# Designing a minibinder for a tetratricopeptide repeat protein

A glutamine, offering both its side chain and its backbone for hydrogen bonds, stands out among the hydrophobic patches of this site. It belongs to the target, a tetratricopeptide repeat protein from Intrasporangiaceae, which an 89-residue minibinder approaches mainly with its first and fourth helices.

Target sequence: MVEWDEILEAVGEAQTAAHDITRDQLMALWQRTDHPAQRCVLAHFLADAQDSVDSEVEWDEAAWRAFGEVRDADLEPIGVPAAAGFAPSLHLNLGDGYARLGRVEDARRELALAREAVAALADDGYGAMILRGLDGLEARLDGGSVGQCPDLTT

Starting binder: NIFELIKNFEFFKFLLKEGDPKSLKDFIKYLKEKYGDDKYQEIFDEIEDILDENEDKDKLSEEVKEELYDKMSILFKRMFKEFFEEENQ

Computed backbone of the complex, before any changes:
């Protein structure tokens, strides 16, 4: 079992590192752990380090699959009070990815699930970012901008 | 907590990309309240001085964004190292 300190060190370094370095470091940890909460966290940050939408979605799906086995006690070592707090961001990430691929029905399903889960968001800047993201996804889906990816190249 | 610090740095980068000096100033005030310590005061003061100098602008220039990113990255790396070392001692 990989220690949480090792994962948090790598994720922290990833915040200021190039995507290819991040992918190499986090992938090495991903291959060493079977812990659902560790895999959920690693997959989320691996998705952020991808250079293609297809790869990003594959990792966001991996994060969601791992999340299905995460218990609240599994997250205590990293100071997250409840696993439910991850659900809005996981659904937003999937919804955003599906919309960028032109998979409208999948994106709308994820948006609805994210909206059902928003009560679990912390009242902080990260939570505000997620809420803004949900509003943006909804606007893109309602406005017919699906598959155009106007902000996805940055 | 280390994970919370990581999420706050992600939000900082999100706000920096938007480039609104008022939103950044509000967030830096929040960070000072949450992580404020005399040892970080000089870096926080430098970041606030830059934001104060640009408060009247609609959007930050890319040059100012790079300066803020560089200073905030130094602060983040210091906080991260100190939190991590404290847990391992």
């Amino acid at each position: 079992m990989v220690e949480w300190d090792e994962i948090l060190e790598a994720v922290g370094e990833a915040q200021t590192a190039a995507h290819d370095i991040t992918r190499d470091q986090l992938m090495a940890l991903w291959q060493r752990t079977d812990h659902p909460a560790q895999r959920c966290v690693l997959a989320h940050f691996l998705a952020d380090a991808q250079d293609s939408v297809d790869s990003e979605v594959e990792w966001d799906e991996a994060a969601w699959r791992a999340f299905g086995e995460v218990r609240d006690a599994d997250l205590e070592p990293i100071g997250v009070p409840a696993a439910a707090g991850f659900a809005p961001s996981l659904h937003l990430n999937l919804g955003d990815g599906y919309a960028r691929l032109g998979r409208v029905e999948d994106a709308r399903r994820e948006l609805a699930l994210a909206r059902e889960a928003v009560a679990a968001l912390a009242d902080d800047g990260y939570g505000a970012m997620i809420l803004r993201g949900l509003d943006g996804l909804e606007a893109r889906l309602d406005g017919g901008s699906v598959g155009q990816c106007p902000d996805l190249t940055t | 907590n280390i994970f919370e610090l990581i999420k706050n740095f992600e939000f900082f980068k999100f706000l920096l990309k938007e480039g609104d000096p008022k939103s950044l100033k509000d967030f830096i005030k929040y960070l000072k309240e949450k992580y404020g310590d005399d040892k970080y005061q000089e870096i926080f003061d430098e970041i606030e001085d830059i934001l104060d100098e640009n408060e009247d602008k609609d959007k930050l220039s890319e040059e100012v964004k790079e300066e803020l990113y560089d200073k905030m990255s130094i602060l983040f790396k210091r906080m991260f190292k100190e939190f991590f070392e404290e847990e391992n001692q």

Every structure and change in binding described here is computed rather than measured. Each variant mutates the working design, the best binder so far.

## 1. E10L/K13T

What follows from putting leucine and threonine in place of two charged residues in helix 1?

Prediction: E10L/K13T is expected to be a far weaker binder. Binder E10 lies against target F45, near the like charge of target D48, while binder K13 hydrogen-bonds to target Q15. The variant cannot be placed reliably, so its contacts offer no explanation.

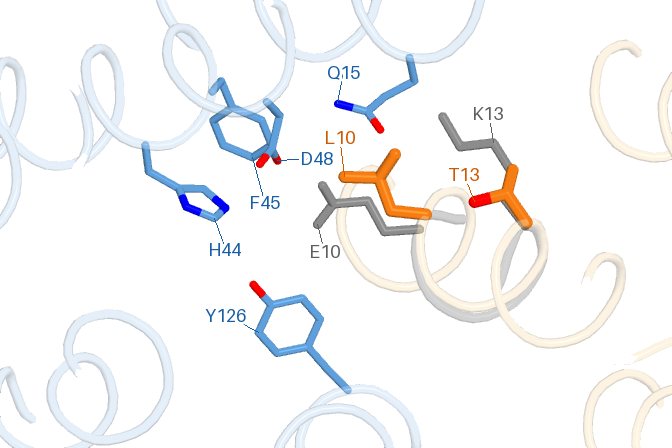
E10L/K13T overlaid on the earlier pose, with old side chains gray, new ones orange, and target residues, including Q15, F45 and D48, blue. Here and below, any dashes link polar atoms that lie close in one sampled model; the discussion ignores those that don't recur across predictions.

## 2. E10L/E18K

How does the same leucine fare alongside a charge reversal?

Prediction: With E10L/E18K, predicted binding is far weaker, again without a dependable pose. Lysine would replace binder E18's salt bridge to target R132 with repulsion. Suspicion also falls on the recurring E10L, which may put a nonpolar group beside target D48, but neither variant isolates it.

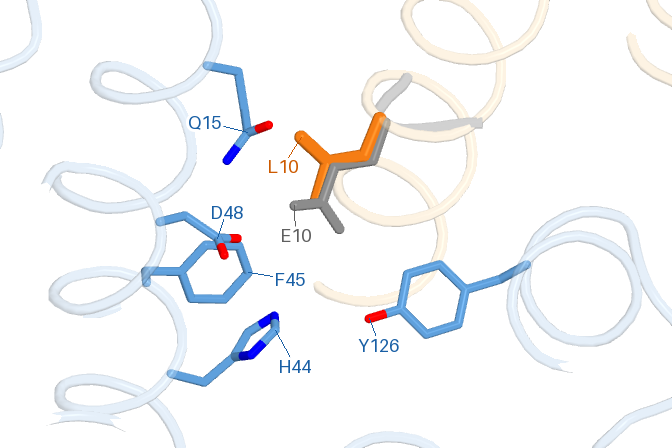
E10L overlaid on the earlier pose, near target H44, F45 and D48.

## 3. F84W

What does a larger ring do in helix 4?

Prediction: F84W is expected to be a stronger binder and becomes the working design. Tryptophan keeps phenylalanine's contacts with target D5 and E9 and reaches target L8, which binder F80 gives up. The broader ring plausibly covers this helix better. Elsewhere, binder F11 gains target L92 and binder F14 gains target D96.

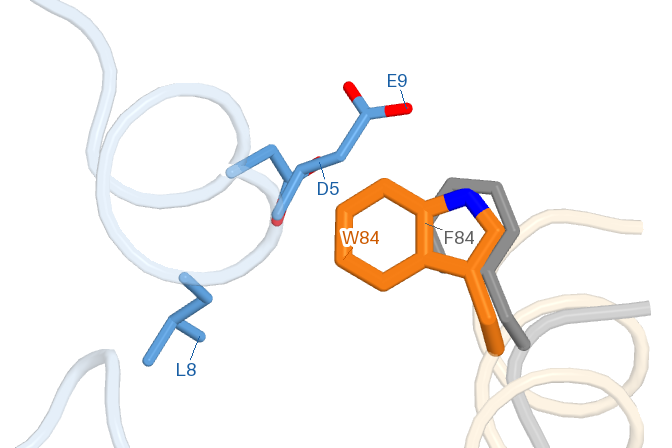
F84W beside target D5, L8 and E9, with the old binder overlaid on the new pose.

## 4. E10N/F11L

What happens when neighbors in helix 1 both shrink?

Prediction: Predicted binding is stronger for E10N/F11L, and both mutations join the working design. Binder N10 gives up glutamate's hydrogen bond to target H44 but stays against F45 and hydrogen-bonds to D48, probably relieving charge repulsion. Binder L11 keeps target M129 and exchanges L92 and G133 for Y126 and I130, suitably nonpolar company. Binder Y30 also gains contact with target Y126. Neither mutation can be credited alone.

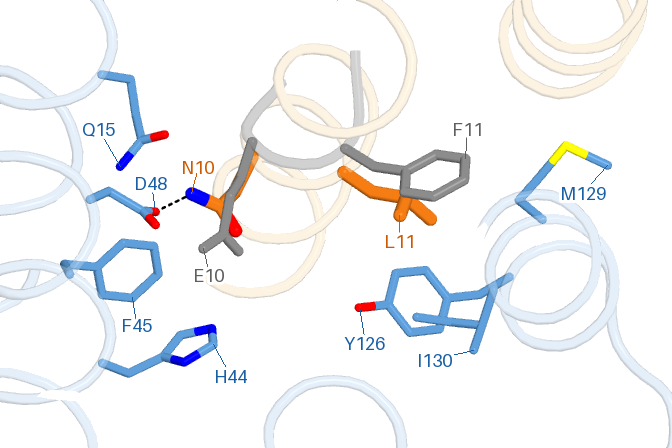
E10N/F11L among target F45, D48, Y126, M129 and I130.

## 5. F80S

How does serine compare with phenylalanine at this helix 4 position?

Prediction: F80S leaves predicted binding about the same and is not kept. Binder F80 rests on target G12, whereas serine makes no lasting contact. The ring appears dispensable, at least with binder W84 present.

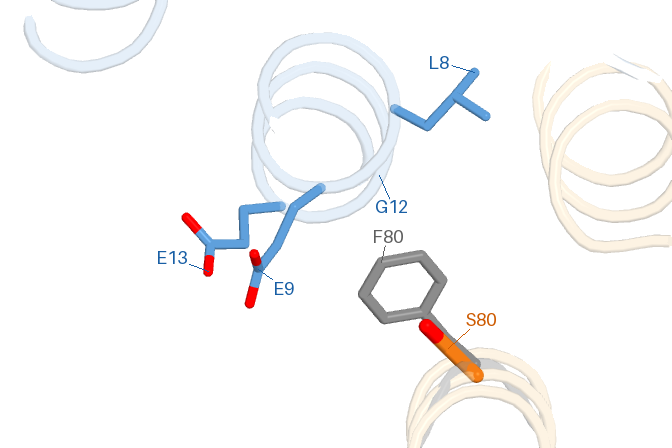
F80S opposite target L8, E9, G12 and E13.

## 6. K13N

What if a short amide replaces this helix 1 lysine?

Prediction: Predicted binding is essentially unchanged by K13N, so lysine stays. Binder K13 hydrogen-bonds to the backbone and side chain of target Q15, which asparagine only grazes. Those bonds may add little because water competes for the same groups.

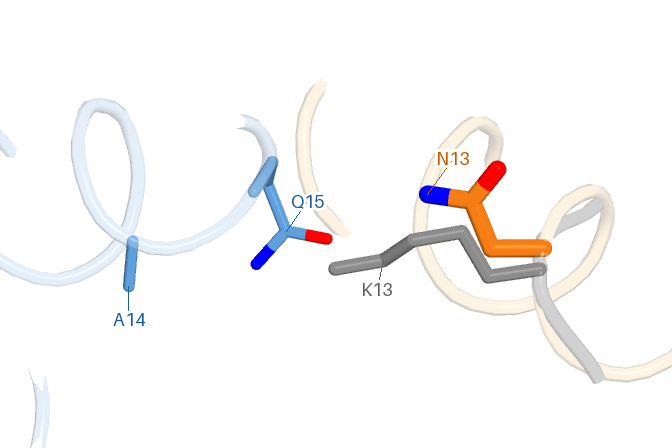
K13N beside target A14 and Q15.

## 7. K13R/Y30G

What comes of arginine in helix 1 with glycine in helix 2?

Prediction: K13R/Y30G is expected to be a much weaker binder. Arginine still hydrogen-bonds to target Q15, though no longer to its backbone. Glycine loses the tyrosine's packing against target G125, Y126 and M129 and may loosen helix 2. Since K13N is tolerated, Y30G is the likelier cause.

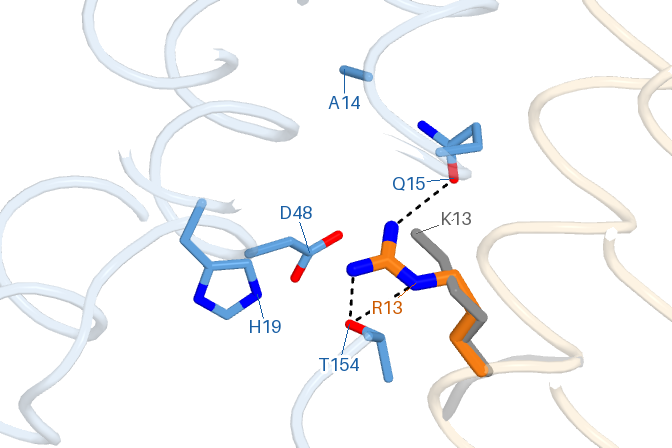
K13R with target A14, Q15, H19 and D48.

## 8. F3W/K7L

How does helix 1 respond to tryptophan and leucine near its start?

Prediction: For F3W/K7L, predicted binding is far weaker. Binder F3 sits in a hydrophobic pocket of target L8, V41, F45, I78, V80 and F86. Tryptophan picks up target I7 but loses F45, V80 and F86, suggesting that it is too bulky to seat there. Binder L7 keeps target Y126 and adds F86, so F3W looks more responsible, though it is not tested alone.

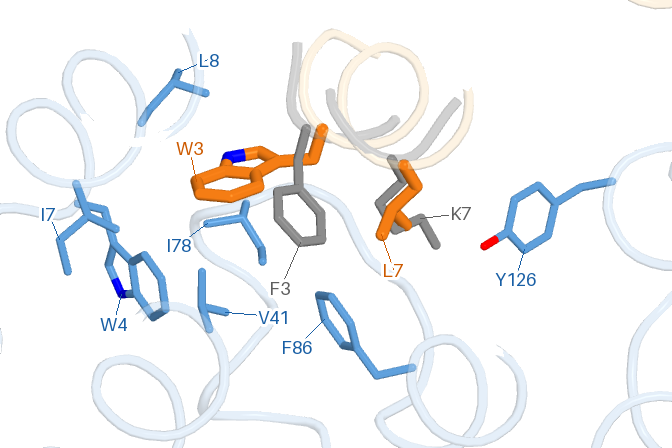
F3W/K7L among target I7, L8, V41, I78, F86 and Y126.

## 9. Y30T/F76Q

What is the effect of exchanging two aromatic residues for smaller polar ones?

Prediction: Y30T/F76Q is expected to be a far weaker binder. Threonine only brushes target M129, leaving G125 and Y126. Glutamine abandons binder F76's seat on target G12 and Q15 and scarcely reaches F45. Binder N10 also loses its hydrogen bond to target D48. Glycines leave flat surfaces that rings cover well, so either missing ring could matter.

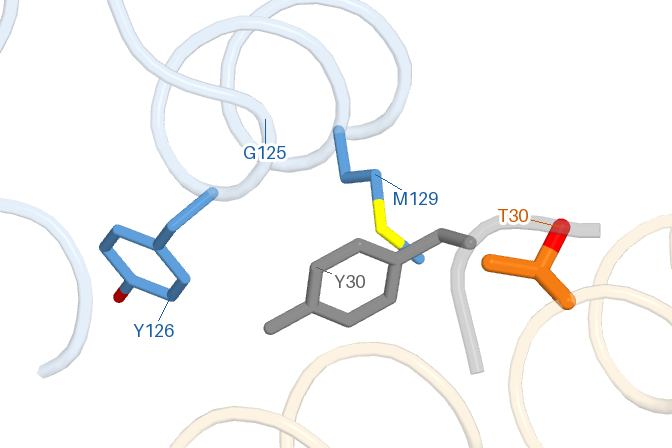
Y30T facing target G125, Y126 and M129.

## 10. L16M

What does a more flexible hydrophobic side chain do here in helix 1?

Prediction: L16M makes no appreciable difference to predicted binding and is set aside. Neither leucine nor methionine touches the target consistently, which probably explains the tolerance.

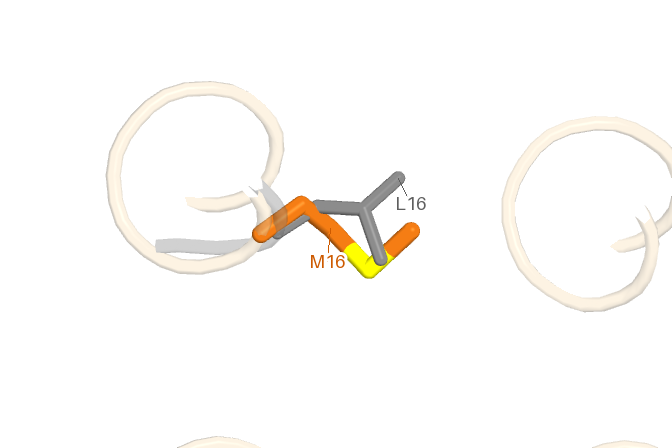
L16M, with no target residue near enough to draw.

## 11. F14Y/Y30H

How does the binder fare with different rings at positions 14 and 30?

Prediction: Predicted binding stays about level with F14Y/Y30H, and neither mutation is retained. Binder Y14 keeps target L92 and D96, adds G133 and hydrogen-bonds to R140, without evident net benefit. Histidine covers target G125, Y126 and M129 as tyrosine does, suggesting that a modest ring can serve there.

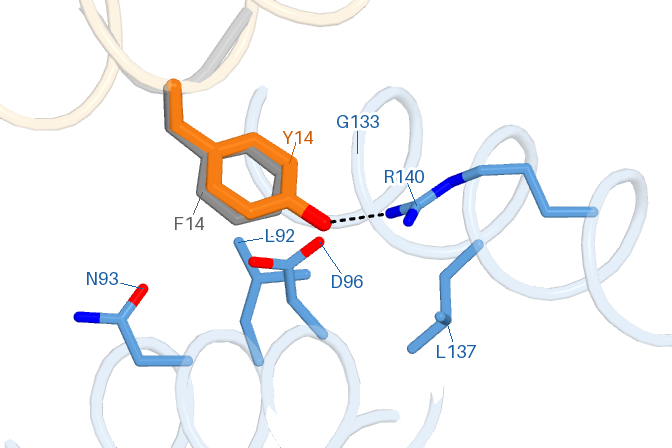
F14Y near target L92, D96, G133 and R140.

## 12. I2H/F3I

What if helix 1 begins with histidine and isoleucine?

Prediction: I2H/F3I is expected to be a weaker binder. Histidine hardly meets target L8, against which binder I2 packs. Binder I3 retains target L8, I78 and F86 but loses V41, F45 and V80. An underfilled pocket and poorer coverage of target L8 could both contribute.

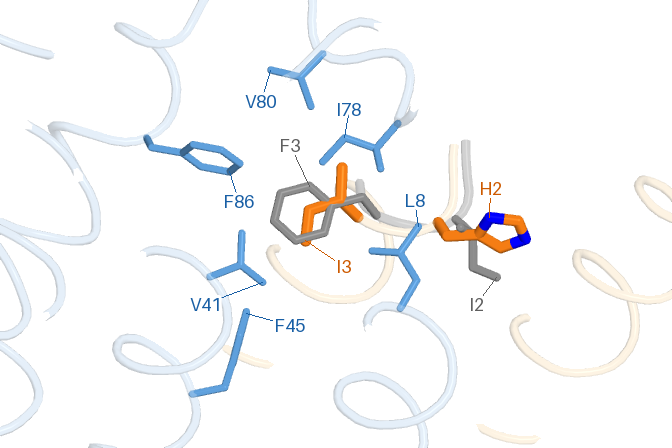
I2H/F3I with target L8, V41, F45, I78, V80 and F86.

## 13. K7R/F27H

What results from arginine at binder position 7 and histidine at 27?

Prediction: With K7R/F27H, predicted binding is much the same, and the working design stands. Arginine keeps target Y126, adds F86 and hydrogen-bonds to the G85 backbone. Histidine preserves helix 2's contact with target M129. Binder N1 loses its backbone partner, target G79, perhaps offsetting the gains.

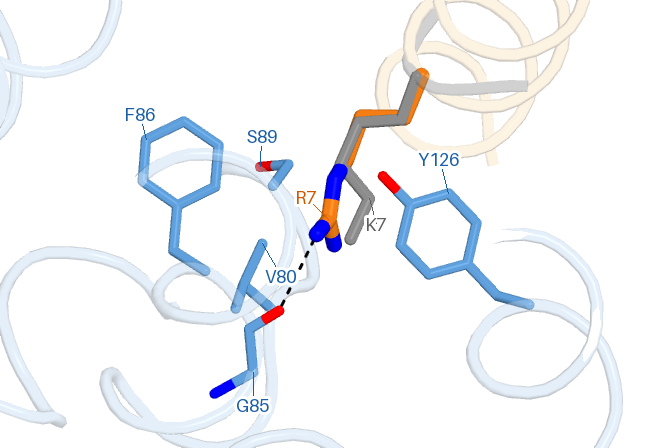
K7R beside target G85, F86 and Y126.

## 14. F9Y/Y30W

What happens when aromatic residues in helices 1 and 2 both grow?

Prediction: Predicted binding is weaker with F9Y/Y30W. Binder Y9 gains a hydrogen bond to target Q15 but leaves T16, while binder W30 keeps tyrosine's partners. The binder shifts, however, and its F3 loses target L8 and F45. The added bulk may draw helix 1 partly out of that pocket.

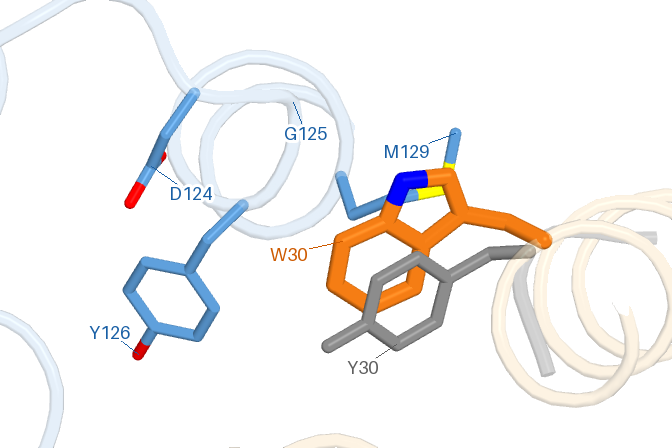
Y30W against target D124, G125, Y126 and M129.

## 15. L11Y/Y30D

How does the patch around target M129 receive tyrosine and aspartate?

Prediction: L11Y/Y30D is expected to be a much weaker binder. Binder Y11 meets only target G125, losing leucine's contacts with Y126, M129 and I130. Aspartate makes no sustained contact where binder Y30 did. The two changes together seem to uncover a nonpolar patch poorly suited to a short, charged side chain.

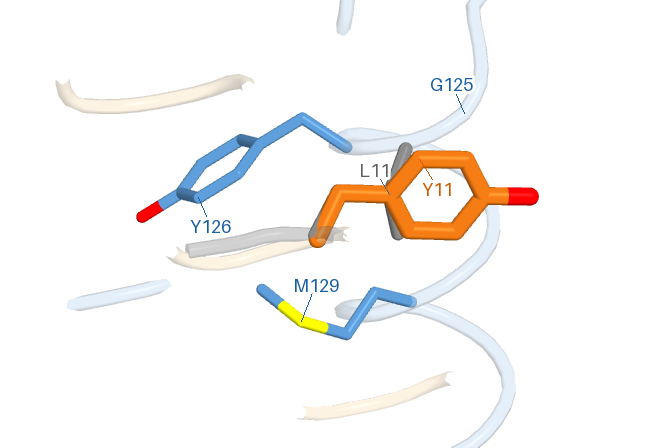
L11Y near target G125, Y126 and M129, with the old binder overlaid on the new pose.

## 16. F14M/F76W

What if one phenylalanine becomes methionine and another tryptophan?

Prediction: For F14M/F76W, predicted binding is weaker. Methionine keeps target L92 but loses D96. Tryptophan retains target G12 and Q15, adding T16 and a hydrogen bond to the G12 backbone, while binder I6 loses target Q15. Crowding by the larger ring or reduced packing at binder position 14 may outweigh the additions.

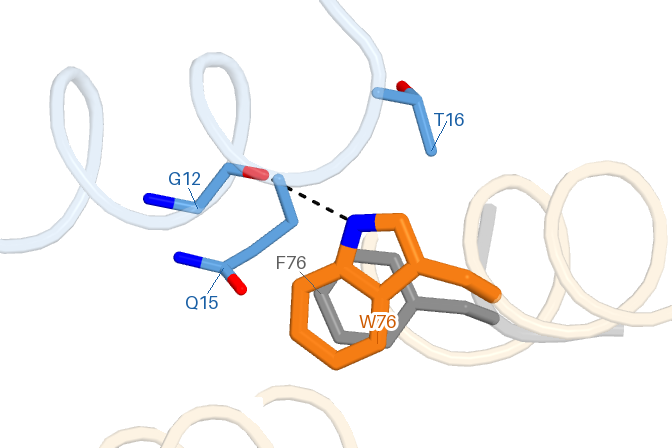
F76W over target G12, Q15 and T16.

## 17. K77Q

What does neutralizing a lysine in helix 4 do?

Prediction: K77Q leaves predicted binding roughly unchanged and is not adopted. Glutamine keeps lysine's contact with target T16 and adds a hydrogen bond to it, while binder N1 loses its bond to target G79. The positive charge seems unnecessary.

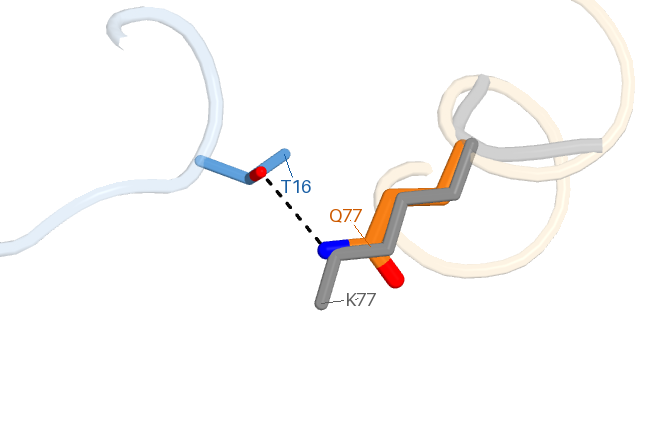
K77Q beside target T16.

## 18. K77E

What does reversing that charge do?

Prediction: Predicted binding is again about the same with K77E, so lysine remains. Glutamate likewise rests against target T16 and hydrogen-bonds to it, and binder N1 again releases target G79. An uncharged partner like threonine plausibly has little preference between charges.

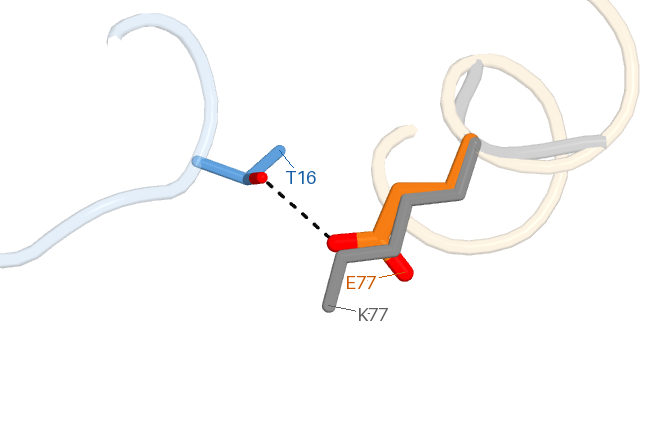
K77E beside target T16.

## What this target wants

The best design carries E10N/F11L/F84W and is expected to be a far stronger binder than the starting design.

Final binder: NIFELIKNFNLFKFLLKEGDPKSLKDFIKYLKEKYGDDKYQEIFDEIEDILDENEDKDKLSEEVKEELYDKMSILFKRMFKEFWEEENQ

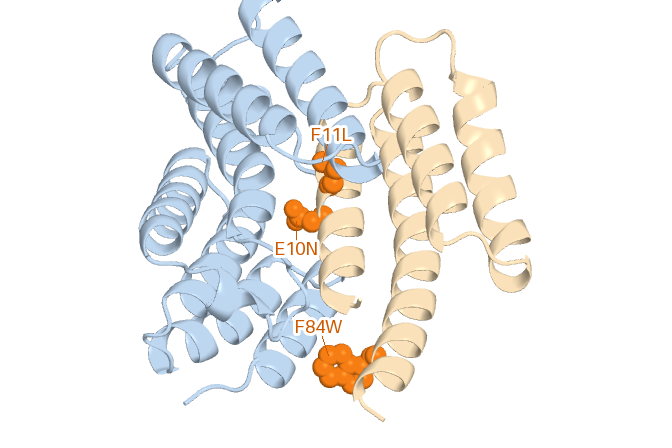
The final complex, with the target pale blue, the binder pale orange and the side chains of E10N/F11L/F84W as orange spheres.

In binder helix 1, the predictions favor phenylalanine at position 3, sized for the pocket around target F45. They also favor a neutral hydrogen-bond donor, asparagine, at binder position 10 beside target D48, paired with leucine at 11 against target Y126, M129 and I130. In helix 2, binder position 30 appears to need a moderate ring, tyrosine or histidine, over target G125, Y126 and M129. In helix 4, the favored residues are phenylalanine at 76 over target G12 and tryptophan at 84 reaching target L8. Of these preferences, only the last rests on an isolated mutation.

Binder positions 13, 16, 77 and 80 tolerate the single mutations tried, and extra hydrogen bonds do not reliably strengthen predicted binding. On the evidence of paired mutations, the predictions disfavor resizing binder F3, placing leucine at position 10, removing or enlarging the ring at 30, and replacing binder F76 with glutamine or tryptophan.